The target was a DUF3077 domain-containing protein from Pseudomonas.

Target sequence: MELRPRRETGLFSLSPGTDAEALMANASEDLLSISVIACDLADDLHGSRRSVALALSRMADGVRLMVEGMLDHIEVRSVKAKP

Starting minibinder sequence: NSLLEEFKERTVEGLDEVAEDLEEEGNEEGKKKVEKLKDKFEEVAEEVEEDDDEESAIMFLKLSTLISLALALVALTGDDSVFDYVFDFFGIDN

Backbone model:
């Protein structure tokens, strides 16, 4: 059995056998929730506080899209950890 | 990287709206802080676009996370001095 090579970054230096794909998928779900919560918060706010909450929502959604792009990149590289 | 460019554009638009609203409220100091935050965000985002390496991506994610946390706290409290913590963390002089 060969271990799938990992990128040499600190960002994904999890123990071998940890499913980084599953961790990133869960992070993506959390970022979506943050975006939705911030949007709901903005509905209760006015002026600059409202626009701040909307900026937070946009950023969370943007980070979510980047995480999902990384997930796609990992899958396309085609060498899965083989059982 | 079209995802990075889209994220940059959306974030900049959001920060510009914050700066505009702060100006309308007469809060010029808050506006200046948001403009400085935006400038740093754009700088780091451009480094990721140019270098396309994981060290610059980590810096960009750290900055984005701190900006997001600061935005949440400012929305909840109305206190734009929260942005100063981002400046301190990244060594940005006022």
């Amino acid at each position: 059995m060969e271990l799938r090579p990992r990128r040499e970054t600190g960002l994904f230096s999890l123990s071998p056998g940890t499913d980084a794909e599953a961790l990133m998928a869960n992070a993506s779900e959390d970022l979506l929730s943050i975006s939705v919560i911030a949007c709901d918060l903005a509905d209760d706010l006015h002026g600059s506080r409202r626009s701040v909450a909307l900026a937070l929502s946009r950023m969370a959604d943007g980070v979510r899209l980047m995480v999902e792009g990384m997930l796609d990149h990992i899958e396309v590289r085609s060498v899965k950890a083989k059982p | 990287n079209s995802l990075l460019e889209e994220f940059k554009e959306r974030t900049v638009e959001g920060l510009d709206e914050v700066a505009e609203d702060l100006e309308e409220e007469g809060n010029e100091e808050g506006k200046k802080k948001v403009e400085k935050l935006k400038d740093k965000f754009e700088e780091v985002a451009e480094e990721v676009e140019e270098d396309d390496d994981e060290e610059s991506a980590i810096m960009f994610l750290k900055l984005s996370t701190l900006i997001s946390l600061a935005l949440a706290l400012v929305a909840l409290t109305g206190d734009d001095s929260v942005f100063d913590y981002v400046f301190d963390f990244f060594g940005i002089d006022n």

All structures and binding effects described here were computed, not measured.

The first design made two edits to the binder, Glu25→Tyr and Ile67→Leu, and predicted binding was reduced. In helix 1, Glu25 had hydrogen-bonded to target Ser48, including its backbone, while Ile67 in helix 3 had rested against target Met59. The variant could not be placed reliably on the target. Losing the glutamate's hydrogen bonds was a plausible cause, but either edit could have been responsible, and the starting design remained the parent sequence.

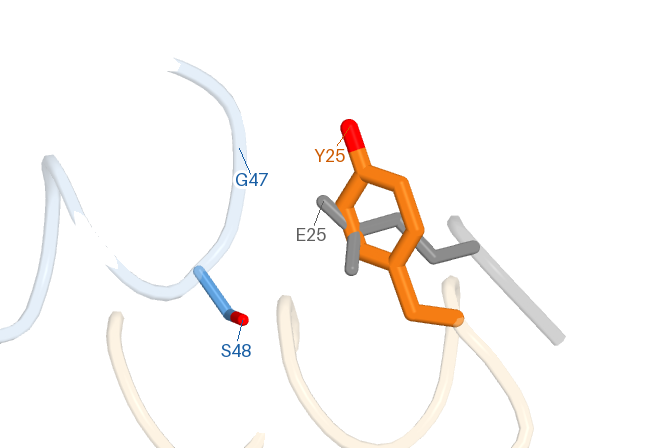
Binder Glu25→Tyr is shown beside target Gly47 and Ser48, with the old side chain in gray, the new one in orange and target residues in blue. In every panel, a dashed line is a polar contact in that particular model; the text goes by what most predictions agree on, which may be fewer bonds.

Glu54→Leu, alone in helix 3, was predicted to diminish binding. Glu54 had made no lasting contact with the target, yet the variant's binding position became uncertain. The contacts did not explain this result.

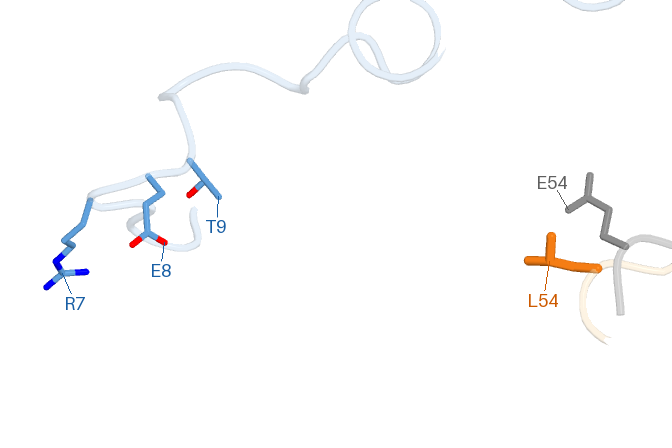
Binder Glu54→Leu is shown with target Arg7, Glu8 and Thr9.

With Val18→Ala and Leu61→Tyr, the modelled interface deteriorated. Val18 in helix 1 had packed against target Ser51 and Val52, whereas Leu61 in helix 3 had no consistent partner. No dependable complex emerged. Alanine may have been too short to fill the valine's place, although the tyrosine could also have contributed.

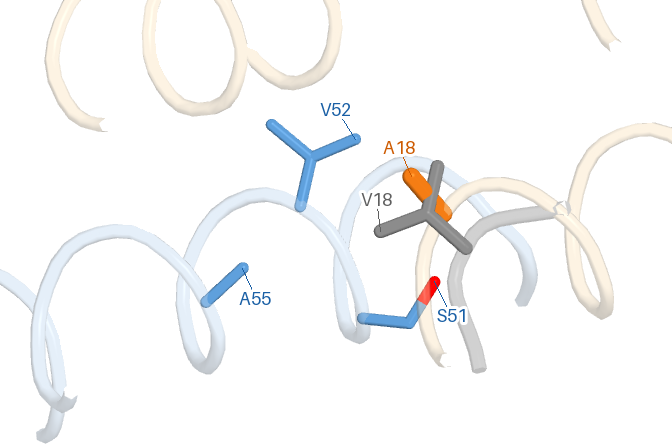
Binder Val18→Ala is shown near target Ser51, Val52 and Ala55, with the variant laid onto the earlier design's pose.

The next design paired Glu54→Lys with Leu71→Glu and reduced predicted binding. Unlike Glu54, Leu71 had been firmly engaged, reaching from helix 3 to target Val52, Ala55 and Leu56. The variant had no clear binding position. Burying a carboxylate against nonpolar side chains strips away its water without supplying a partner, which made Glu71 a likely liability, though position 54 had already proved sensitive by itself.

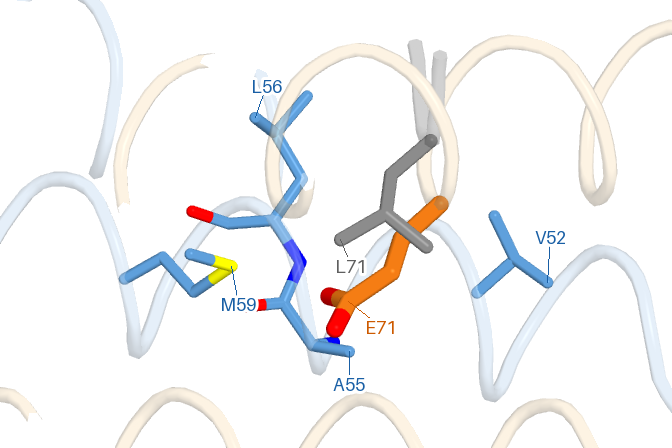
Binder Leu71→Glu is shown with target Val52, Ala55, Leu56 and Met59, with the variant superimposed on the earlier design's pose.

Gly14→Ala together with Phe90→Leu improved predicted binding. Gly14 in helix 1 had only grazed target Ala55 and Arg58, and alanine's methyl group now packed against both. Alanine also favors a helix more than glycine does, so it may have steadied the backbone while filling a small gap. Position 90 in helix 4 had no regular target contact before or after. The contacts pointed to Ala14 without isolating its effect, and both edits entered the parent sequence.

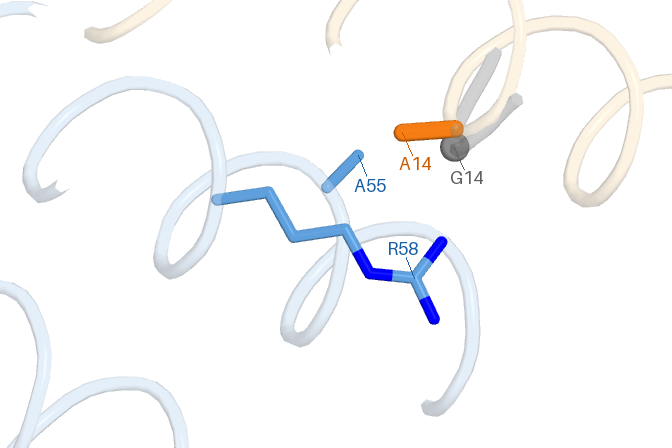
Binder Gly14→Ala is shown with target Ala55 and Arg58.

When Leu22→Gln was combined with Glu54→Asp, the modelled interface deteriorated sharply. Leu22 in helix 1 had lain against target Ser48, and the variant could not be positioned with confidence. A more polar residue at 22 might have loosened that packing, and aspartate, a poorer helix former than glutamate, might have unsettled helix 3. The two effects could not be separated.

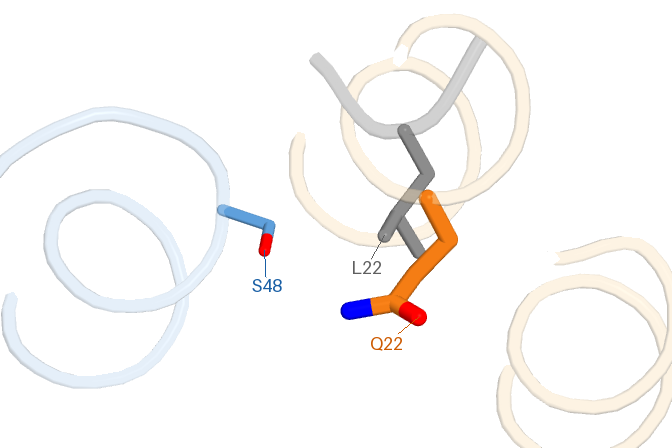
Binder Leu22→Gln is shown next to target Ser48.

The single edit Phe7→Lys greatly reduced predicted binding. From helix 1, the phenylalanine ring had covered target Met59, Gly62, Val63 and Met66, and with lysine no convincing arrangement was found. A glycine among larger nonpolar residues leaves a hollow on a helix surface, which probably suited a flat ring much better than a flexible, charged chain.

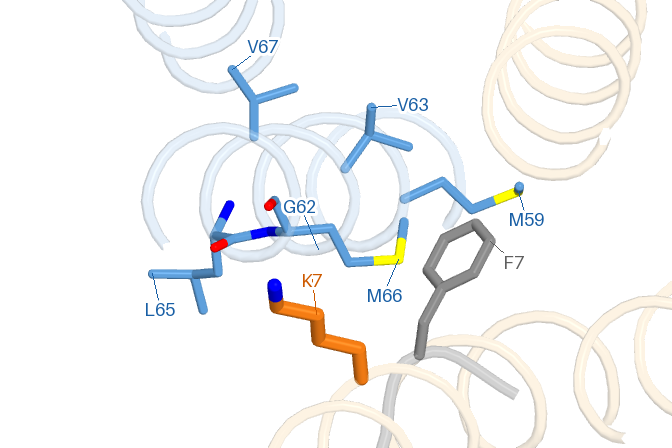
Binder Phe7→Lys is shown with target Met59, Gly62, Val63, Leu65, Met66 and Val67.

A design carrying Leu3→Gly and Leu71→Phe was predicted to diminish binding. Removing the side chain at position 3, early in helix 1, ended its packing against target Leu65 and Met66. Phe71 kept target Val52 and Ala55 but lost Leu56. Either loss could have mattered, and a new contact between binder Phe60 and target Met66 did not compensate.

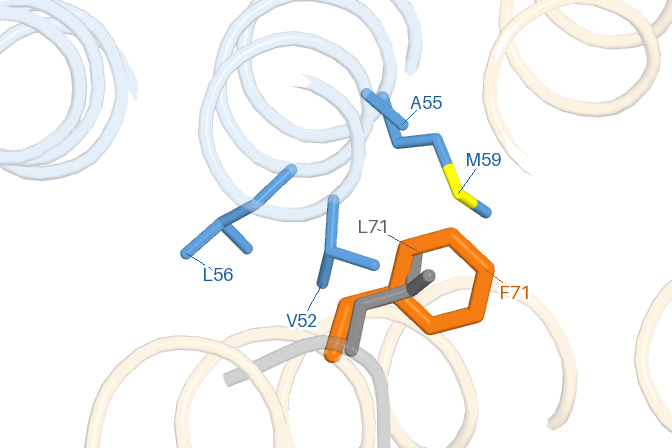
Binder Leu71→Phe is shown with target Val52, Ala55, Leu56 and Met59.

Combining Leu71→Phe with Ala75→Val reduced predicted binding. Phe71 again missed target Leu56. One turn along helix 3, Val75 retained the alanine's contacts with target Val52 and Ala53 but lost its backbone hydrogen bond to target Arg49. Binder Phe60 and Leu61 gained contact with target Met66, suggesting that the bulkier pair had shifted how the helix sat, with no net benefit.

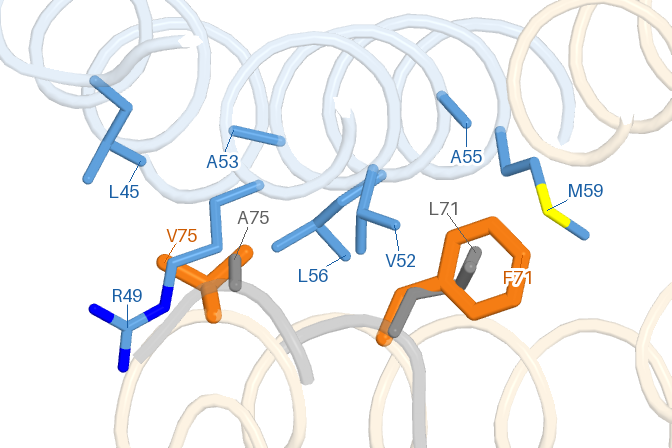
Binder Ala75→Val and Leu71→Phe are shown with target Leu45, Arg49, Val52, Ala53, Ala55, Leu56 and Met59.

Thr65→Leu, alone in helix 3, was predicted to boost binding. Threonine had made no stable target contact, whereas leucine lightly brushed target Leu31 and Val63. Elsewhere, binder Phe41 and Leu71 picked up target Met59, and binder Phe60 met target Met66. Since the leucine's own contacts were faint, the longer nonpolar side chain may have helped mainly by settling its neighbors against the target. The edit was carried forward.

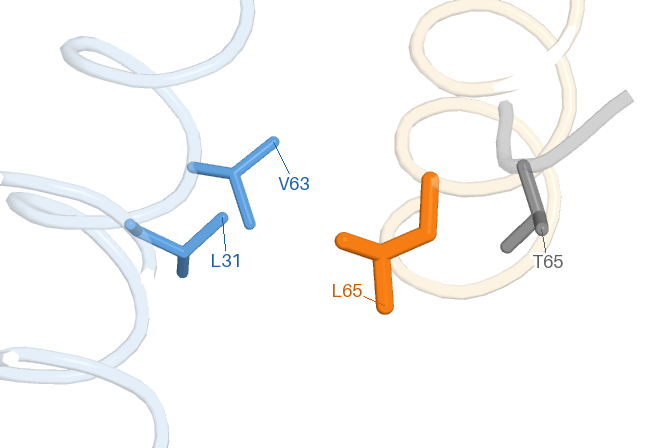
Binder Thr65→Leu is shown with target Leu31 and Val63.

After Phe7→Tyr and Phe41→Leu, the modelled interface deteriorated. Tyr7 kept the ring's contacts with target Met59, Gly62 and Met66 and also reached Val63. Leu41 in helix 2, however, lost touch with target Met59, as did binder Leu71, and binder Ala72 parted from target Leu56. Thinner packing around the methionine seemed a likely cause, though a cost from tyrosine's hydroxyl could not be excluded.

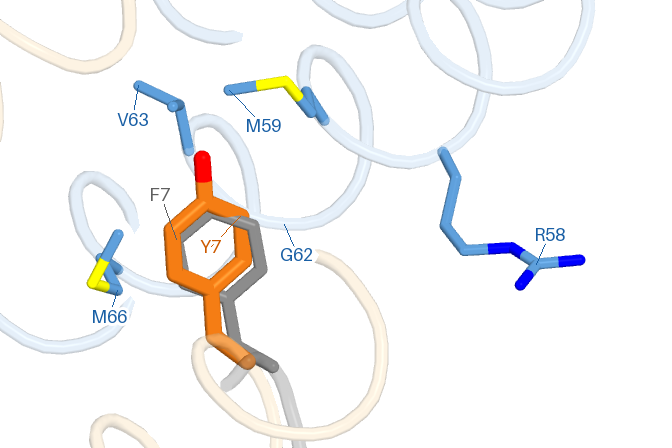
Binder Phe7→Tyr is shown with target Arg58, Met59, Gly62, Val63 and Met66.

Ser68→Ile with Gly78→Glu reduced predicted binding. Ser68 in helix 3 had skimmed target Leu56, Met59 and Ala60, while isoleucine packed against Leu56, Met59 and Val63. In a binder loop, Glu78 turned a glancing contact with target Arg49 into a salt bridge. But binder Leu76 lost its backbone hydrogen bond to that arginine, and binder Ala75 lost target Ala53. The glutamate may have drawn the arginine away from its earlier partner, so that an attractive new interaction came at the expense of existing ones.

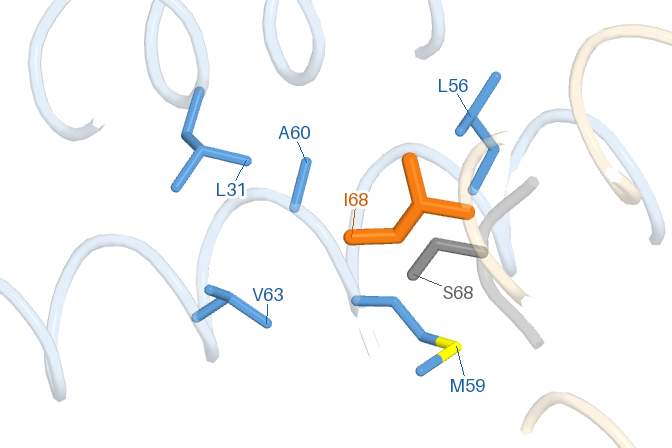
Binder Ser68→Ile is shown with target Leu31, Leu56, Met59, Ala60 and Val63.

Val18→Leu plus Leu71→Phe was predicted to diminish binding severely. Val18 had contacted target Ser51 and Val52, and Leu71 had covered target Val52, Ala55, Leu56 and Met59. Enlarging two side chains that converged on the same valine may have overcrowded the site, although the modelled complex was too uncertain to show this.

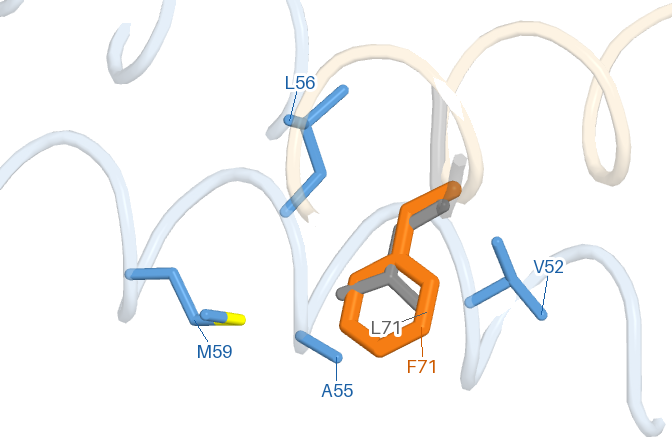
Binder Leu71→Phe is shown among target Val52, Ala55, Leu56 and Met59.

With Val74→Ile in helix 3, predicted binding was reduced. Both side chains rested on target Val52, but nearby binder Leu71 lost its contact with target Met59. This region appeared to fit closely enough for a single extra carbon to disturb a neighbor.

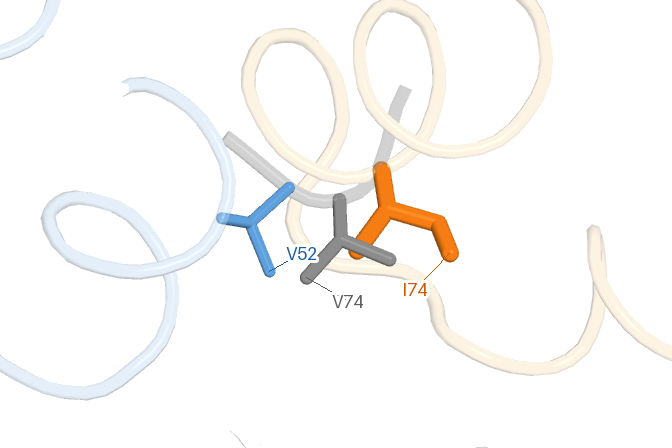
Binder Val74→Ile is shown beside target Val52.

The next design joined Arg10→Asn to Ser68→Ile, and the modelled interface improved. Ile68 again replaced serine's light touch with nonpolar packing on target Leu56, Met59 and Val63. Arg10 in helix 1 had no persistent contact in the parent sequence, and Asn10 just reached target Arg58. That arginine gained a salt bridge with binder Glu13 and packing with binder Ala14, although binder Phe41 lost target Met59. Removing a nearby positive charge may have made the target arginine easier to accommodate. The result also suggested that Glu78 had been the earlier liability, though Ile68 was never tested alone. Asn10 and Ile68 were both kept.

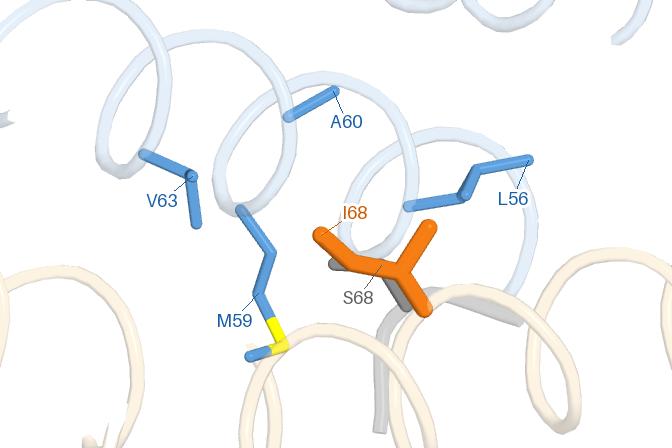
Binder Ser68→Ile is shown with target Leu56, Met59, Ala60 and Val63.

Asn1→Ser and Ala57→Leu together were predicted to boost binding. The terminal residue formed no lasting target contact in either form. In helix 3, Leu57 lightly touched target Met66 and Met70, where alanine had not engaged. Binder Leu61 gained target Met66, and binder Phe41 regained target Met59. Extending the nonpolar face toward these flexible methionines was a plausible explanation, and the edits passed into the parent sequence as a pair.

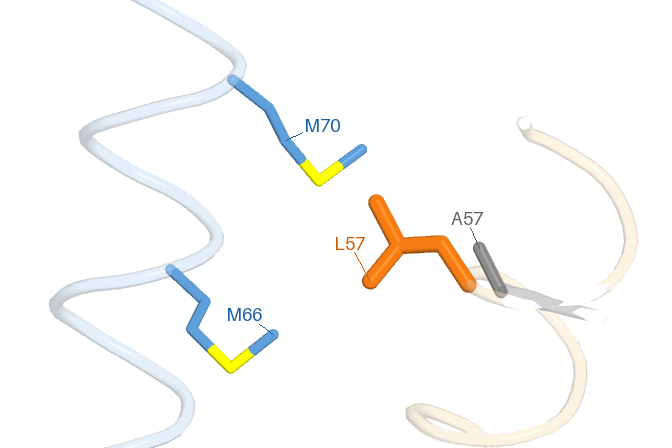
Binder Ala57→Leu is shown with target Met66 and Met70.

Glu17→Asn with Leu69→Ala left predicted binding essentially unchanged. In helix 1, the salt bridge from Glu17 to target Arg58 gave way to faint contacts with target Ser51 and Arg58, while position 69 in helix 3 remained unengaged. The bridge seemed dispensable, perhaps because binder Glu13 also paired with that arginine. Neither edit was kept.

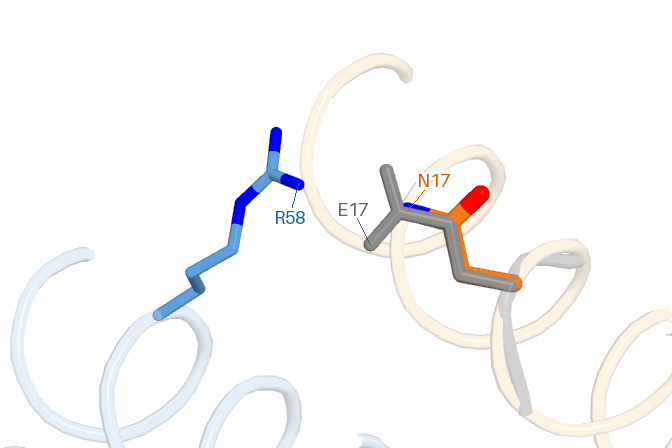
Binder Glu17→Asn is shown near target Arg58, with the old binder laid onto the new pose.

Following Leu3→Ile and Leu22→His, predicted binding was about the same. Ile3 held target Leu65 and added Met66, and His22 lay against target Ser48 as leucine had. Both replacements preserved the existing packing, which may explain why they were tolerated. The parent sequence stayed as it was.

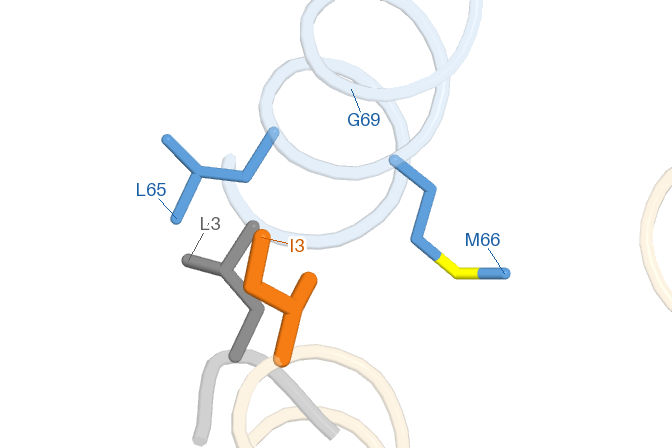
Binder Leu3→Ile is shown with target Leu65, Met66 and Gly69.

Thr11→Ser in helix 1 left predicted binding effectively unchanged. Serine still contacted target Met59, suggesting that threonine's extra methyl group contributed little. The edit was not retained.

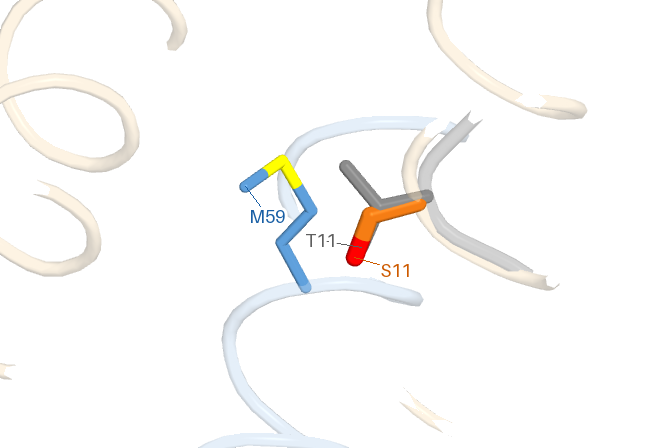
Binder Thr11→Ser is shown beside target Met59.

The best design overall carried Asn1→Ser, Arg10→Asn, Gly14→Ala, Ala57→Leu, Thr65→Leu, Ser68→Ile and Phe90→Leu. Its predicted binding was greatly improved over the start, and its interface was modelled with confidence.

Final sequence: SSLLEEFKENTVEALDEVAEDLEEEGNEEGKKKVEKLKDKFEEVAEEVEEDDDEESLIMFLKLSLLIILALALVALTGDDSVFDYVFDFLGIDN

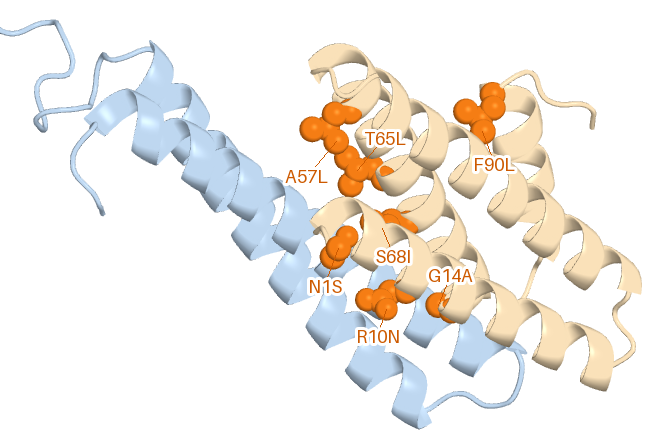
The whole final complex is shown with the target in pale blue, the binder in pale orange and side chains that differ from the start as orange spheres.

Taken together, the predictions favored a binder whose helices 1 and 3 covered the target's nonpolar stripe from Val52 to Met70. Its core comprised an aromatic ring, Phe7, over target Gly62 and its neighbors, Leu71 against target Val52, Ala55 and Leu56, and Phe41, Ile67 and Ile68 around target Met59. Improved designs added nonpolar bulk where contact had been faint or absent: a small alanine at binder position 14 and larger aliphatic side chains at 57, 65 and 68. Of these, only Leu65 was tested alone.

Around that core, the favored designs kept polar partners for the target's polar groups. Binder Asp21 and Glu25 hydrogen-bonded to target Ser51 and Ser48, respectively, an acidic side chain faced target Arg58, and the backbone of binder Ala75 and Leu76 engaged target Arg49. Binder positions 3, 11, 17 and 22 allowed some variation.

The predictions argued against a charge at binder position 7 and probably 71, and against extra bulk near target Val52, at binder position 74 and probably 18, 71 and 75. They also favored keeping binder Glu54, for reasons the contacts did not reveal, and avoiding a salt bridge to target Arg49 that came at the cost of a backbone hydrogen bond.